Researcher: The target is protein YigP, clustered with ubiquinone biosynthetic genes in Gammaproteobacteria, or possibly one domain of it: MPFTPLVTAGIETALNTFLWRDKALKPARQRLLGKVLRVQLQDFATPVVLVFSERQVDVLSAWDGEADCTVITRLSVLPKLRNRQQLTALIRSGDLEVQGDLQVVQNMSPCATWQSLIPLNCWRPIPGDIVGRRRR

The starting minibinder is: PPIGASFLSAEEFRRRIEEFLELMEDEADDFIERLRRREEEGEDDDEDDDLELFLLILRLVLYIIAAAAA

Predicted structure:
Amino acid sequence: MPFTPLVTAGIETALNTFLWRDKALKPARQRLLGKVLRVQLQDFATPVVLVFSERQVDVLSAWDGEADCTVITRLSVLPKLRNRQQLTALIRSGDLEVQGDLQVVQNMSPCATWQSLIPLNCWRPIPGDIVGRRRR
Amino acid sequence: PPIGASFLSAEEFRRRIEEFLELMEDEADDFIERLRRREEEGEDDDEDDDLELFLLILRLVLYIIAAAAA
């Protein structure tokens, strides 16, 4: 299982080492504060969930609440995911899908390019059941 | 499939993560230097910065999962 506690701890350590490496990163990571990013790989049943907070990023293999942004993709895209143009191509081909509330996506990309490739209605018409969890 | 298919110990997996972090350090330093230069020039390209950060985060997550699956 790639999502054992060892794997999630490894991702968590790497993210926390990277994100707090330099003060120059502070504005960007503060824009993620309070957000939940779900990374769902079609190769595995278990997602990787990133929860951004003031002091750290928590990495989980399960999340009952809503995610602000969900990325659905496969490990095979990794060699093709190096820059904005490749990200755009992967979304256009359907090899990488991004879902979620618009603010996280808008904060993470040139919104015009992102939105012109994936119509907002594709992101918003997800019935509440598809999120699958209640958080109240 | 468990990580135990390749029978990685927690110690060996941690070592692989440390090696990966060293590789990512150069990319992270380049990114930080670009952010610092944009601030010095007074440019507000938060959307470009956020996209680059998103890509680095996603690549990092995928790399570690791929390493664990190998």

Modeller: Every structure and effect here is a prediction, with no binding measurements behind it.

Researcher: The first mutant has alanine in place of binder Pro1, which makes no steady contact, and lysine in place of Leu58, which rests against target Val39, Val71 and Leu81. What happens?

Modeller: The pair is predicted to be very harmful, and no reliable complex emerges. Burying a charge among those hydrophobic side chains is the likely cost.

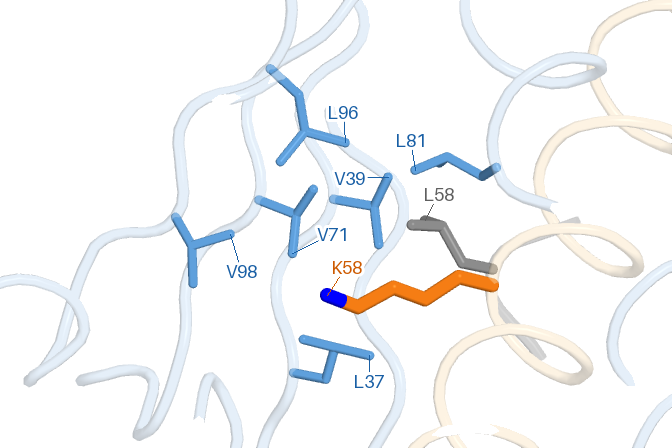
Lysine in place of Leu58 near target Val39, Val71 and Leu81, with the old side chain gray, the new one orange and target residues blue. Here and below, any dashes link polar atoms that lie close in one sampled model; the text goes by what most predictions agree on, which may be fewer bonds.

Researcher: What about glutamine in place of Ile17, which has no regular partner, and isoleucine in place of Val61, which meets target Ile11, Val48 and Leu50?

Modeller: That is predicted to be neutral, so the starting design stays. Gln17 hydrogen-bonds to the backbone of target Gly10, while Ile61 keeps valine's partners, suggesting room for an extra methylene.

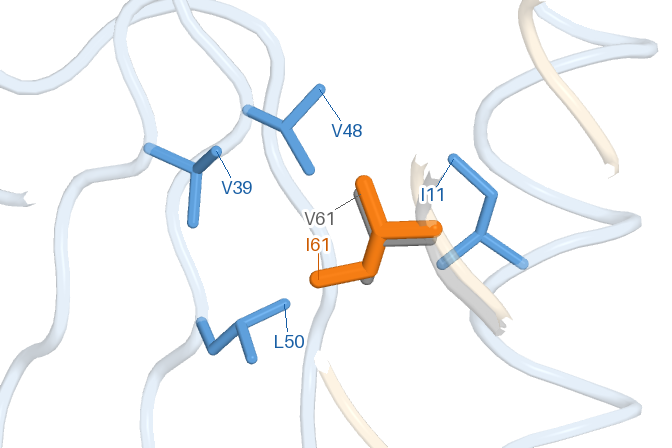
Isoleucine in place of Val61, with target Ile11, Val48 and Leu50.

Researcher: And phenylalanine in place of Ile17, with valine in place of Ala69, which grazes target Phe44 from beyond the binder's second helix?

Modeller: The modelled interaction gets stronger, making this the current lead. Phe17 has no steady contact, but Val69 settles against Phe44. Better coverage of that ring may help, though the substitutions aren't separated.

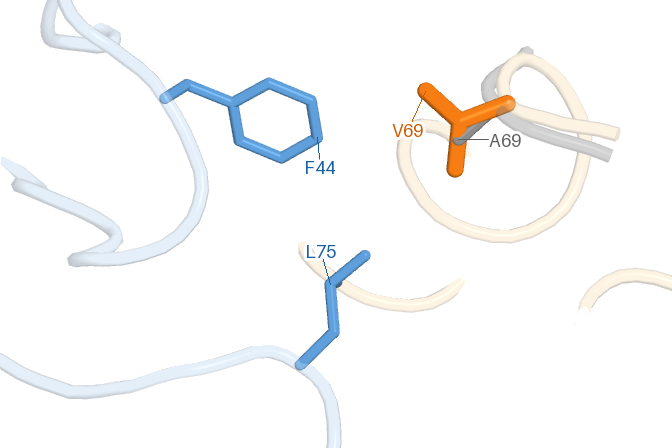
Valine in place of Ala69, with target Phe44 and Leu75.

Researcher: Suppose tyrosine goes in place of Ile3, a loop residue without steady contacts, and tryptophan in place of Val61, beside target Ile11 and Leu50?

Modeller: The mutant scores far below the current lead and finds no dependable pose. A site that accepts isoleucine probably cannot accommodate an indole ring.

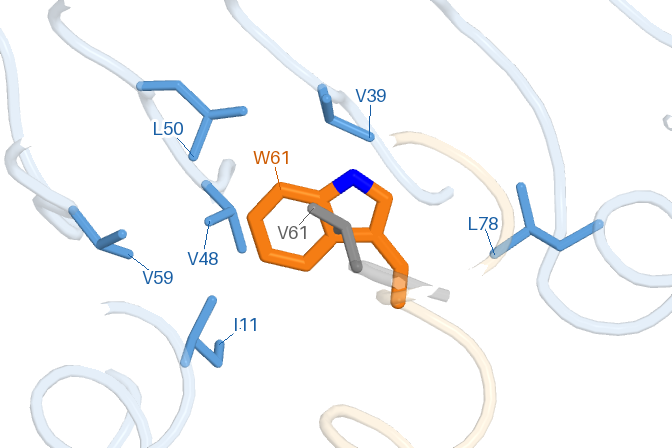
Tryptophan in place of Val61, with target Ile11, Val48 and Leu50.

Researcher: How about leucine in place of Ala5, which has no steady partner, and arginine in place of Asp48, which forms a salt bridge with target Arg84?

Modeller: These are predicted to be beneficial, and both carry forward. Leu5 finds no stable contact, and Arg48 lies against Arg84 despite their like charges. Arginines can stack, but the contacts don't explain the gain.

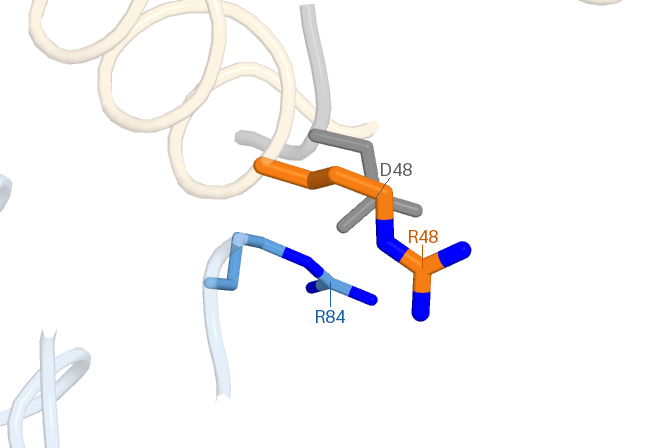
Arginine in place of Asp48, with target Arg84.

Researcher: Next is leucine in place of binder Phe31, which touches target Leu25, and phenylalanine in place of Asp50, which is salt-bridged to target Arg31.

Modeller: This mutant is predicted to bind more tightly and becomes the current lead. Leu31 still meets Leu25, while Phe50 nestles against target Arg31, Leu32 and Val104. That nonpolar packing plausibly outweighs the lost salt bridge.

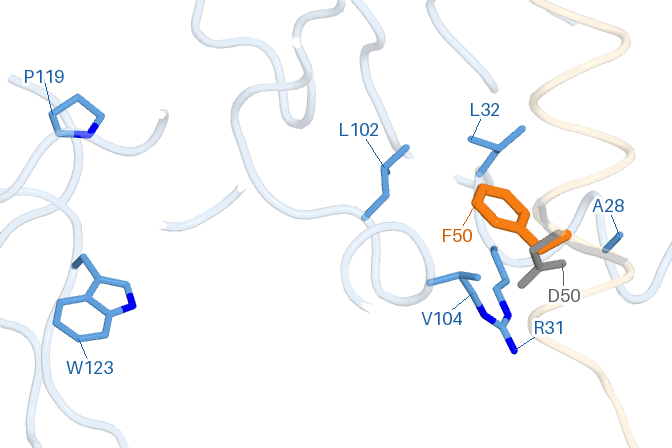
Phenylalanine in place of Asp50, with target Arg31, Leu32 and Val104.

Researcher: What of glutamine in place of Leu51, which contacts target Arg84, Leu87 and Met108, and threonine in place of Ile64, which contacts target Gly10 and Ile11?

Modeller: Together they are predicted to be helpful, and both are kept. Gln51 hydrogen-bonds to Arg84 and still touches Met108, while Thr64 retains both partners. Binder Glu47 also gains a hydrogen bond to target Asn107, so polar pairing may suit this edge.

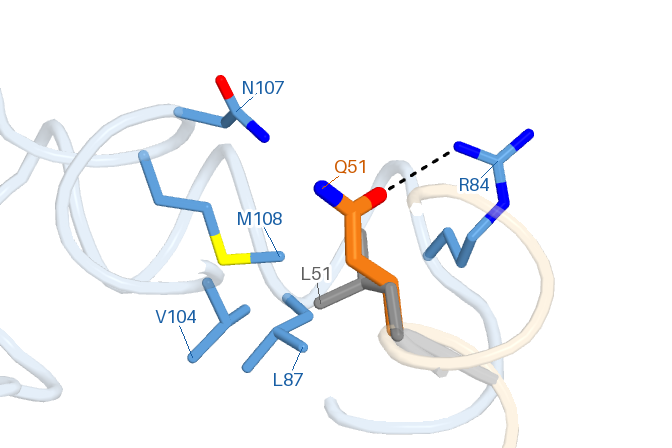
Glutamine in place of Leu51, with target Arg84, Leu87 and Met108.

Researcher: Now take proline in place of Asp46, which only brushes target Arg31, and isoleucine in place of Val61, against target Ile11 and Leu50.

Modeller: The pair is predicted to be harmless but no better, and isn't kept. Both positions retain their contacts, again suggesting that 61 tolerates either branched side chain.

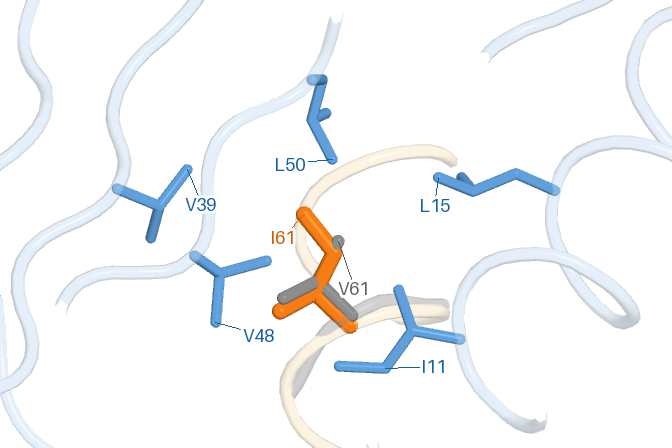
Isoleucine in place of Val61, with target Ile11 and Leu50.

Researcher: What about leucine in place of Phe7, a loop residue touching target Met1, Pro2, Phe3, Val7 and Phe44, and aspartate in place of Phe50, beside target Arg31, Leu32 and Val104?

Modeller: The modelled interaction gets much weaker. The binder shifts, Leu7 has no steady partner, and Asp50 ends up at target Thr4. Losing two aromatic anchors could explain it.

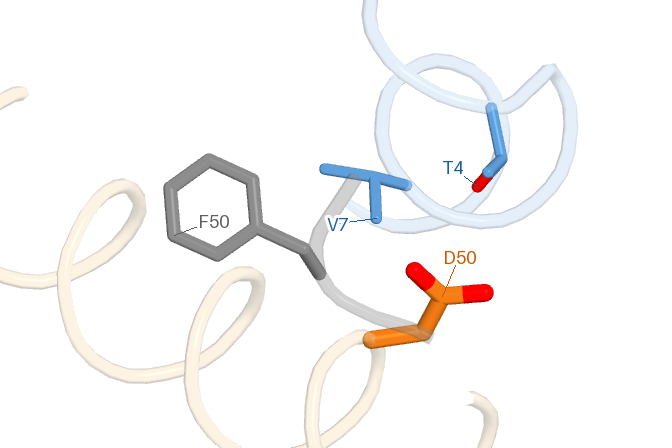
Aspartate in place of Phe50, with target Thr4 and Val7 and the old binder laid onto the new pose.

Researcher: And aspartate in place of Phe50 with methionine in place of Leu21, which lies on target Ala14 and Phe18?

Modeller: It scores far below the current lead. In a different pose, Met21 loses those contacts and Asp50 skims target Thr4, Leu6 and Val7. The shared aspartate is the suspect, although earlier leads held their pose with it.

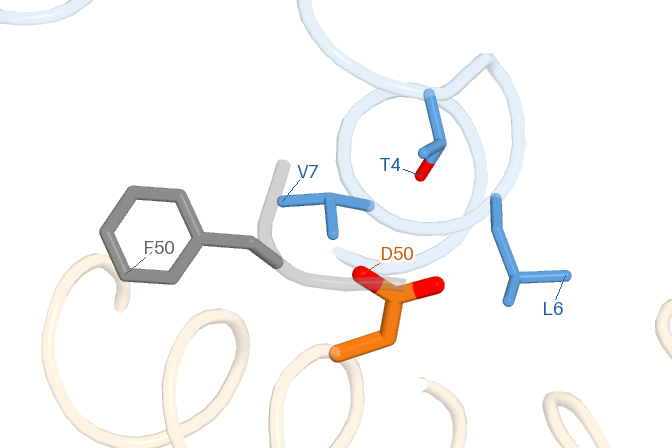
Aspartate in place of Phe50, with target Thr4, Leu6 and Val7 and the old binder laid onto the new pose.

Researcher: Consider tyrosine in place of both Ile57 and Ile65. Ile57 touches target Leu15, Leu19 and Phe52, and Ile65 touches target Phe3, Ile11, Leu41, Phe44 and Leu75.

Modeller: That mutant is predicted to bind far more weakly. Tyr57 adds target Leu32, while Tyr65 trades Phe3, Ile11 and Leu75 for Val7 and Val48. Bulky rings with hydroxyls probably fit these greasy sites poorly.

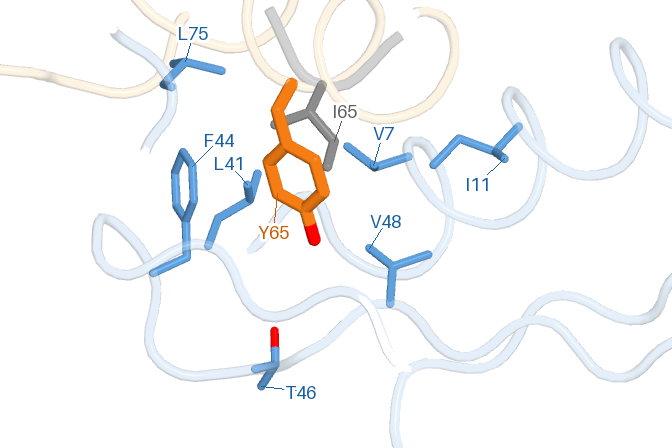
Tyrosine in place of Ile65, with target Val7, Ile11, Leu41, Phe44 and Val48.

Researcher: What about aspartate in place of Arg48, next to target Arg84, and tryptophan in place of Leu53, which rests on target Ala28 and Arg29?

Modeller: The combination is predicted to be strongly deleterious. Yet Asp48 regains its salt bridge, and Trp53 additionally reaches target Leu19, Leu25, Leu32 and Phe52. Crowding is possible, but these contacts don't account for the loss.

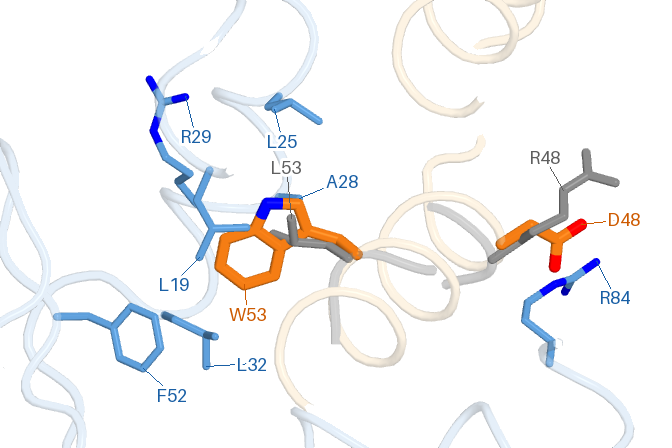
Tryptophan in place of Leu53 and aspartate in place of Arg48, with target Ala28, Arg29, Phe52 and Arg84.

Researcher: And asparagine in place of Ile32, which covers target Arg21, Asp22 and Leu25, plus tryptophan in place of Phe50, at target Arg31, Leu32 and Val104?

Modeller: The modelled interaction weakens sharply. Trp50 adds target Leu102, but Asn32 keeps only Asp22, and binder Arg36 loses its salt bridge to that residue. The first helix may be loosening, or the indole may be oversized.

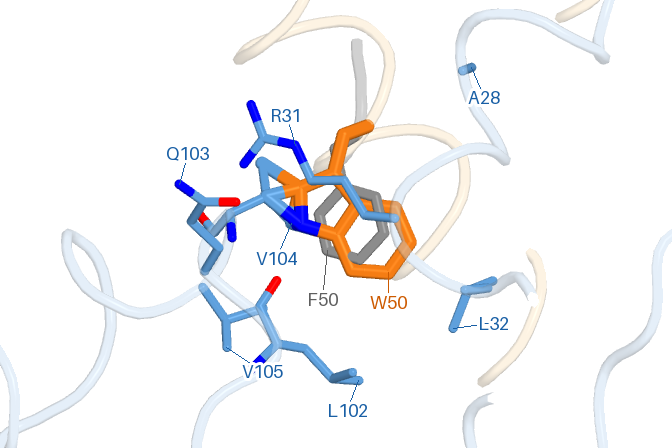
Tryptophan in place of Phe50, with target Arg31, Leu32, Leu102 and Val104.

Researcher: How does valine in place of Leu58, touching target Val71, fare alongside tyrosine in place of Val69, touching target Phe44?

Modeller: It scores well below the current lead. Both partners remain, but binder Phe7 loses target Phe3 and Phe44. Tyr69 may displace it, and Val58 may underfill its site.

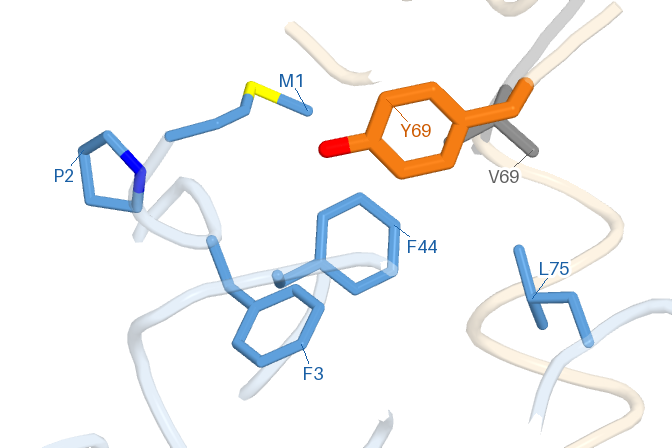
Tyrosine in place of Val69, with target Phe3, Phe44 and Leu75.

Researcher: What about leucine in place of Phe50, at target Arg31, Leu32 and Val104, and threonine in place of Val69, at target Phe44?

Modeller: They are predicted to be very harmful. Both keep the same partners, so contacts alone give no explanation. Leucine may fill less space than the ring, and threonine brings a hydroxyl to a nonpolar surface.

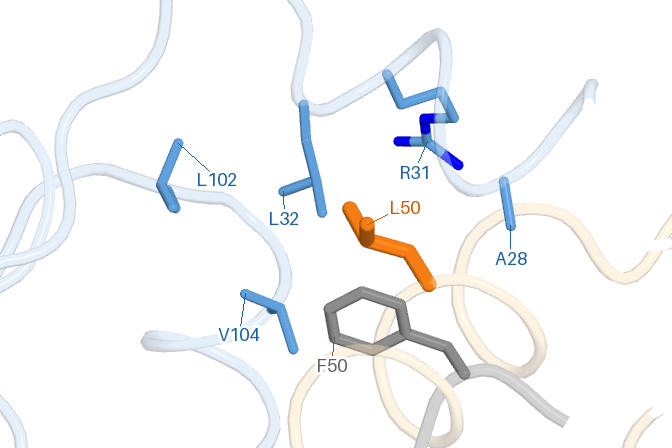
Leucine in place of Phe50, with target Arg31, Leu32 and Val104.

Researcher: Suppose serine goes in place of Arg48, beside target Arg84, and glycine in place of Arg59, which lies along target Leu81 and hydrogen-bonds to its backbone?

Modeller: Predicted binding is much weaker. Ser48 has no steady contact, and Gly59 merely grazes target Leu78 and Leu81. The hydrogen bond is gone, and glycine may also destabilize the helix.

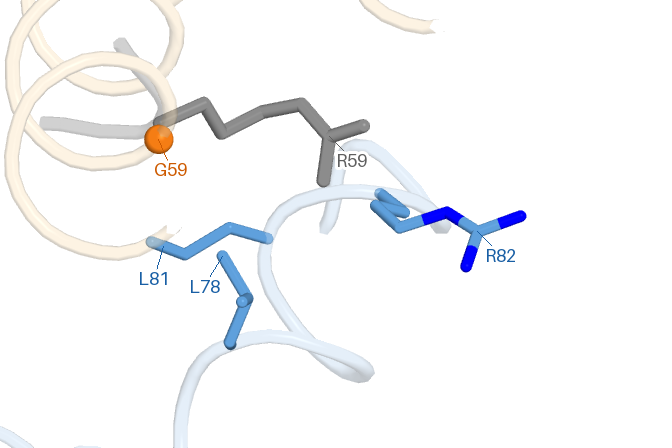
Glycine in place of Arg59, with target Leu78, Leu81 and Arg82.

Researcher: And arginine in place of Glu52, which is salt-bridged to target Arg84, with asparagine in place of Arg59, that backbone partner of target Leu81?

Modeller: This is predicted to be highly deleterious. Arg52 has no steady partner, and Asn59 touches Leu81 without the hydrogen bond, perhaps being too short. Either lost polar link could matter.

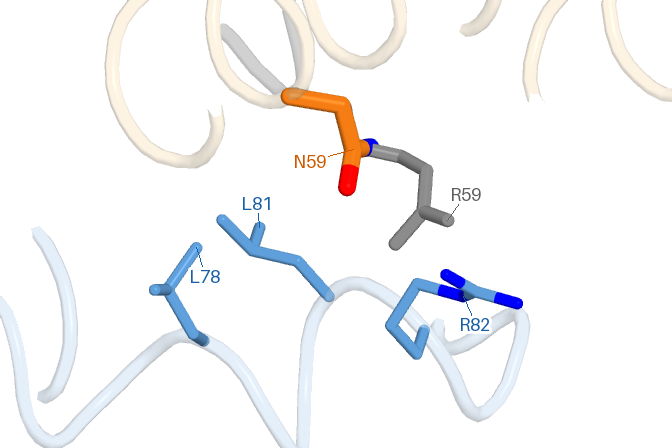
Asparagine in place of Arg59, with target Leu78, Leu81 and Arg82.

Researcher: Which design is best overall?

Modeller: The current lead, which scores far above the start and has a confidently predicted interface. It carries Leu5, Phe17, Leu31, Arg48, Phe50, Gln51, Thr64 and Val69: PPIGLSFLSAEEFRRRFEEFLELMEDEADDLIERLRRREEEGEDDDERDFQELFLLILRLVLYTIAAAVA

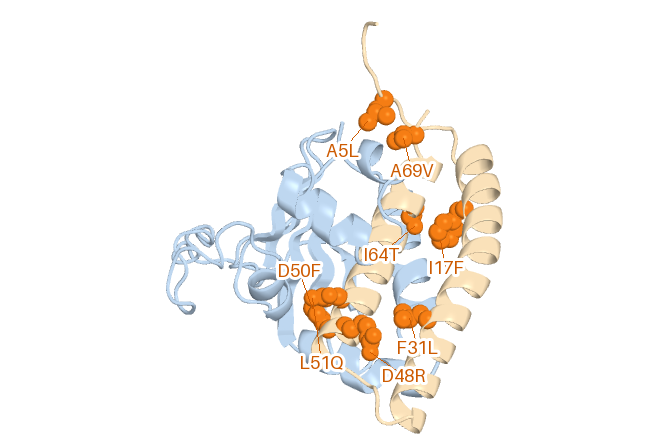
The whole final complex, with the target pale blue, the binder pale orange and side chains that differ from the start as orange spheres.

Researcher: So what does this target want from a binder?

Modeller: The predictions favor a hydrophobic second helix with closely fitted side chains: Phe54 and Leu58 at target Val71, Ile57 at target Leu15 and Phe52, valine or isoleucine at 61, and Leu62 and Ile65 at target Leu41. They favor phenylalanine at 50, with Phe7 and Val69 covering target Phe44. On the binder's first helix, Leu21 and Ile32 provide nonpolar contact with target Phe18 and Leu25, respectively.

Around that core, they favor polar partners: binder Gln51 and Glu52 for target Arg84, and binder Arg59 for the backbone of target Leu81. They disfavor charge at 58, large rings at 53, 57, 61, 65 and 69, and short side chains at 59. Because the substitutions come in pairs, each individual preference remains an inference.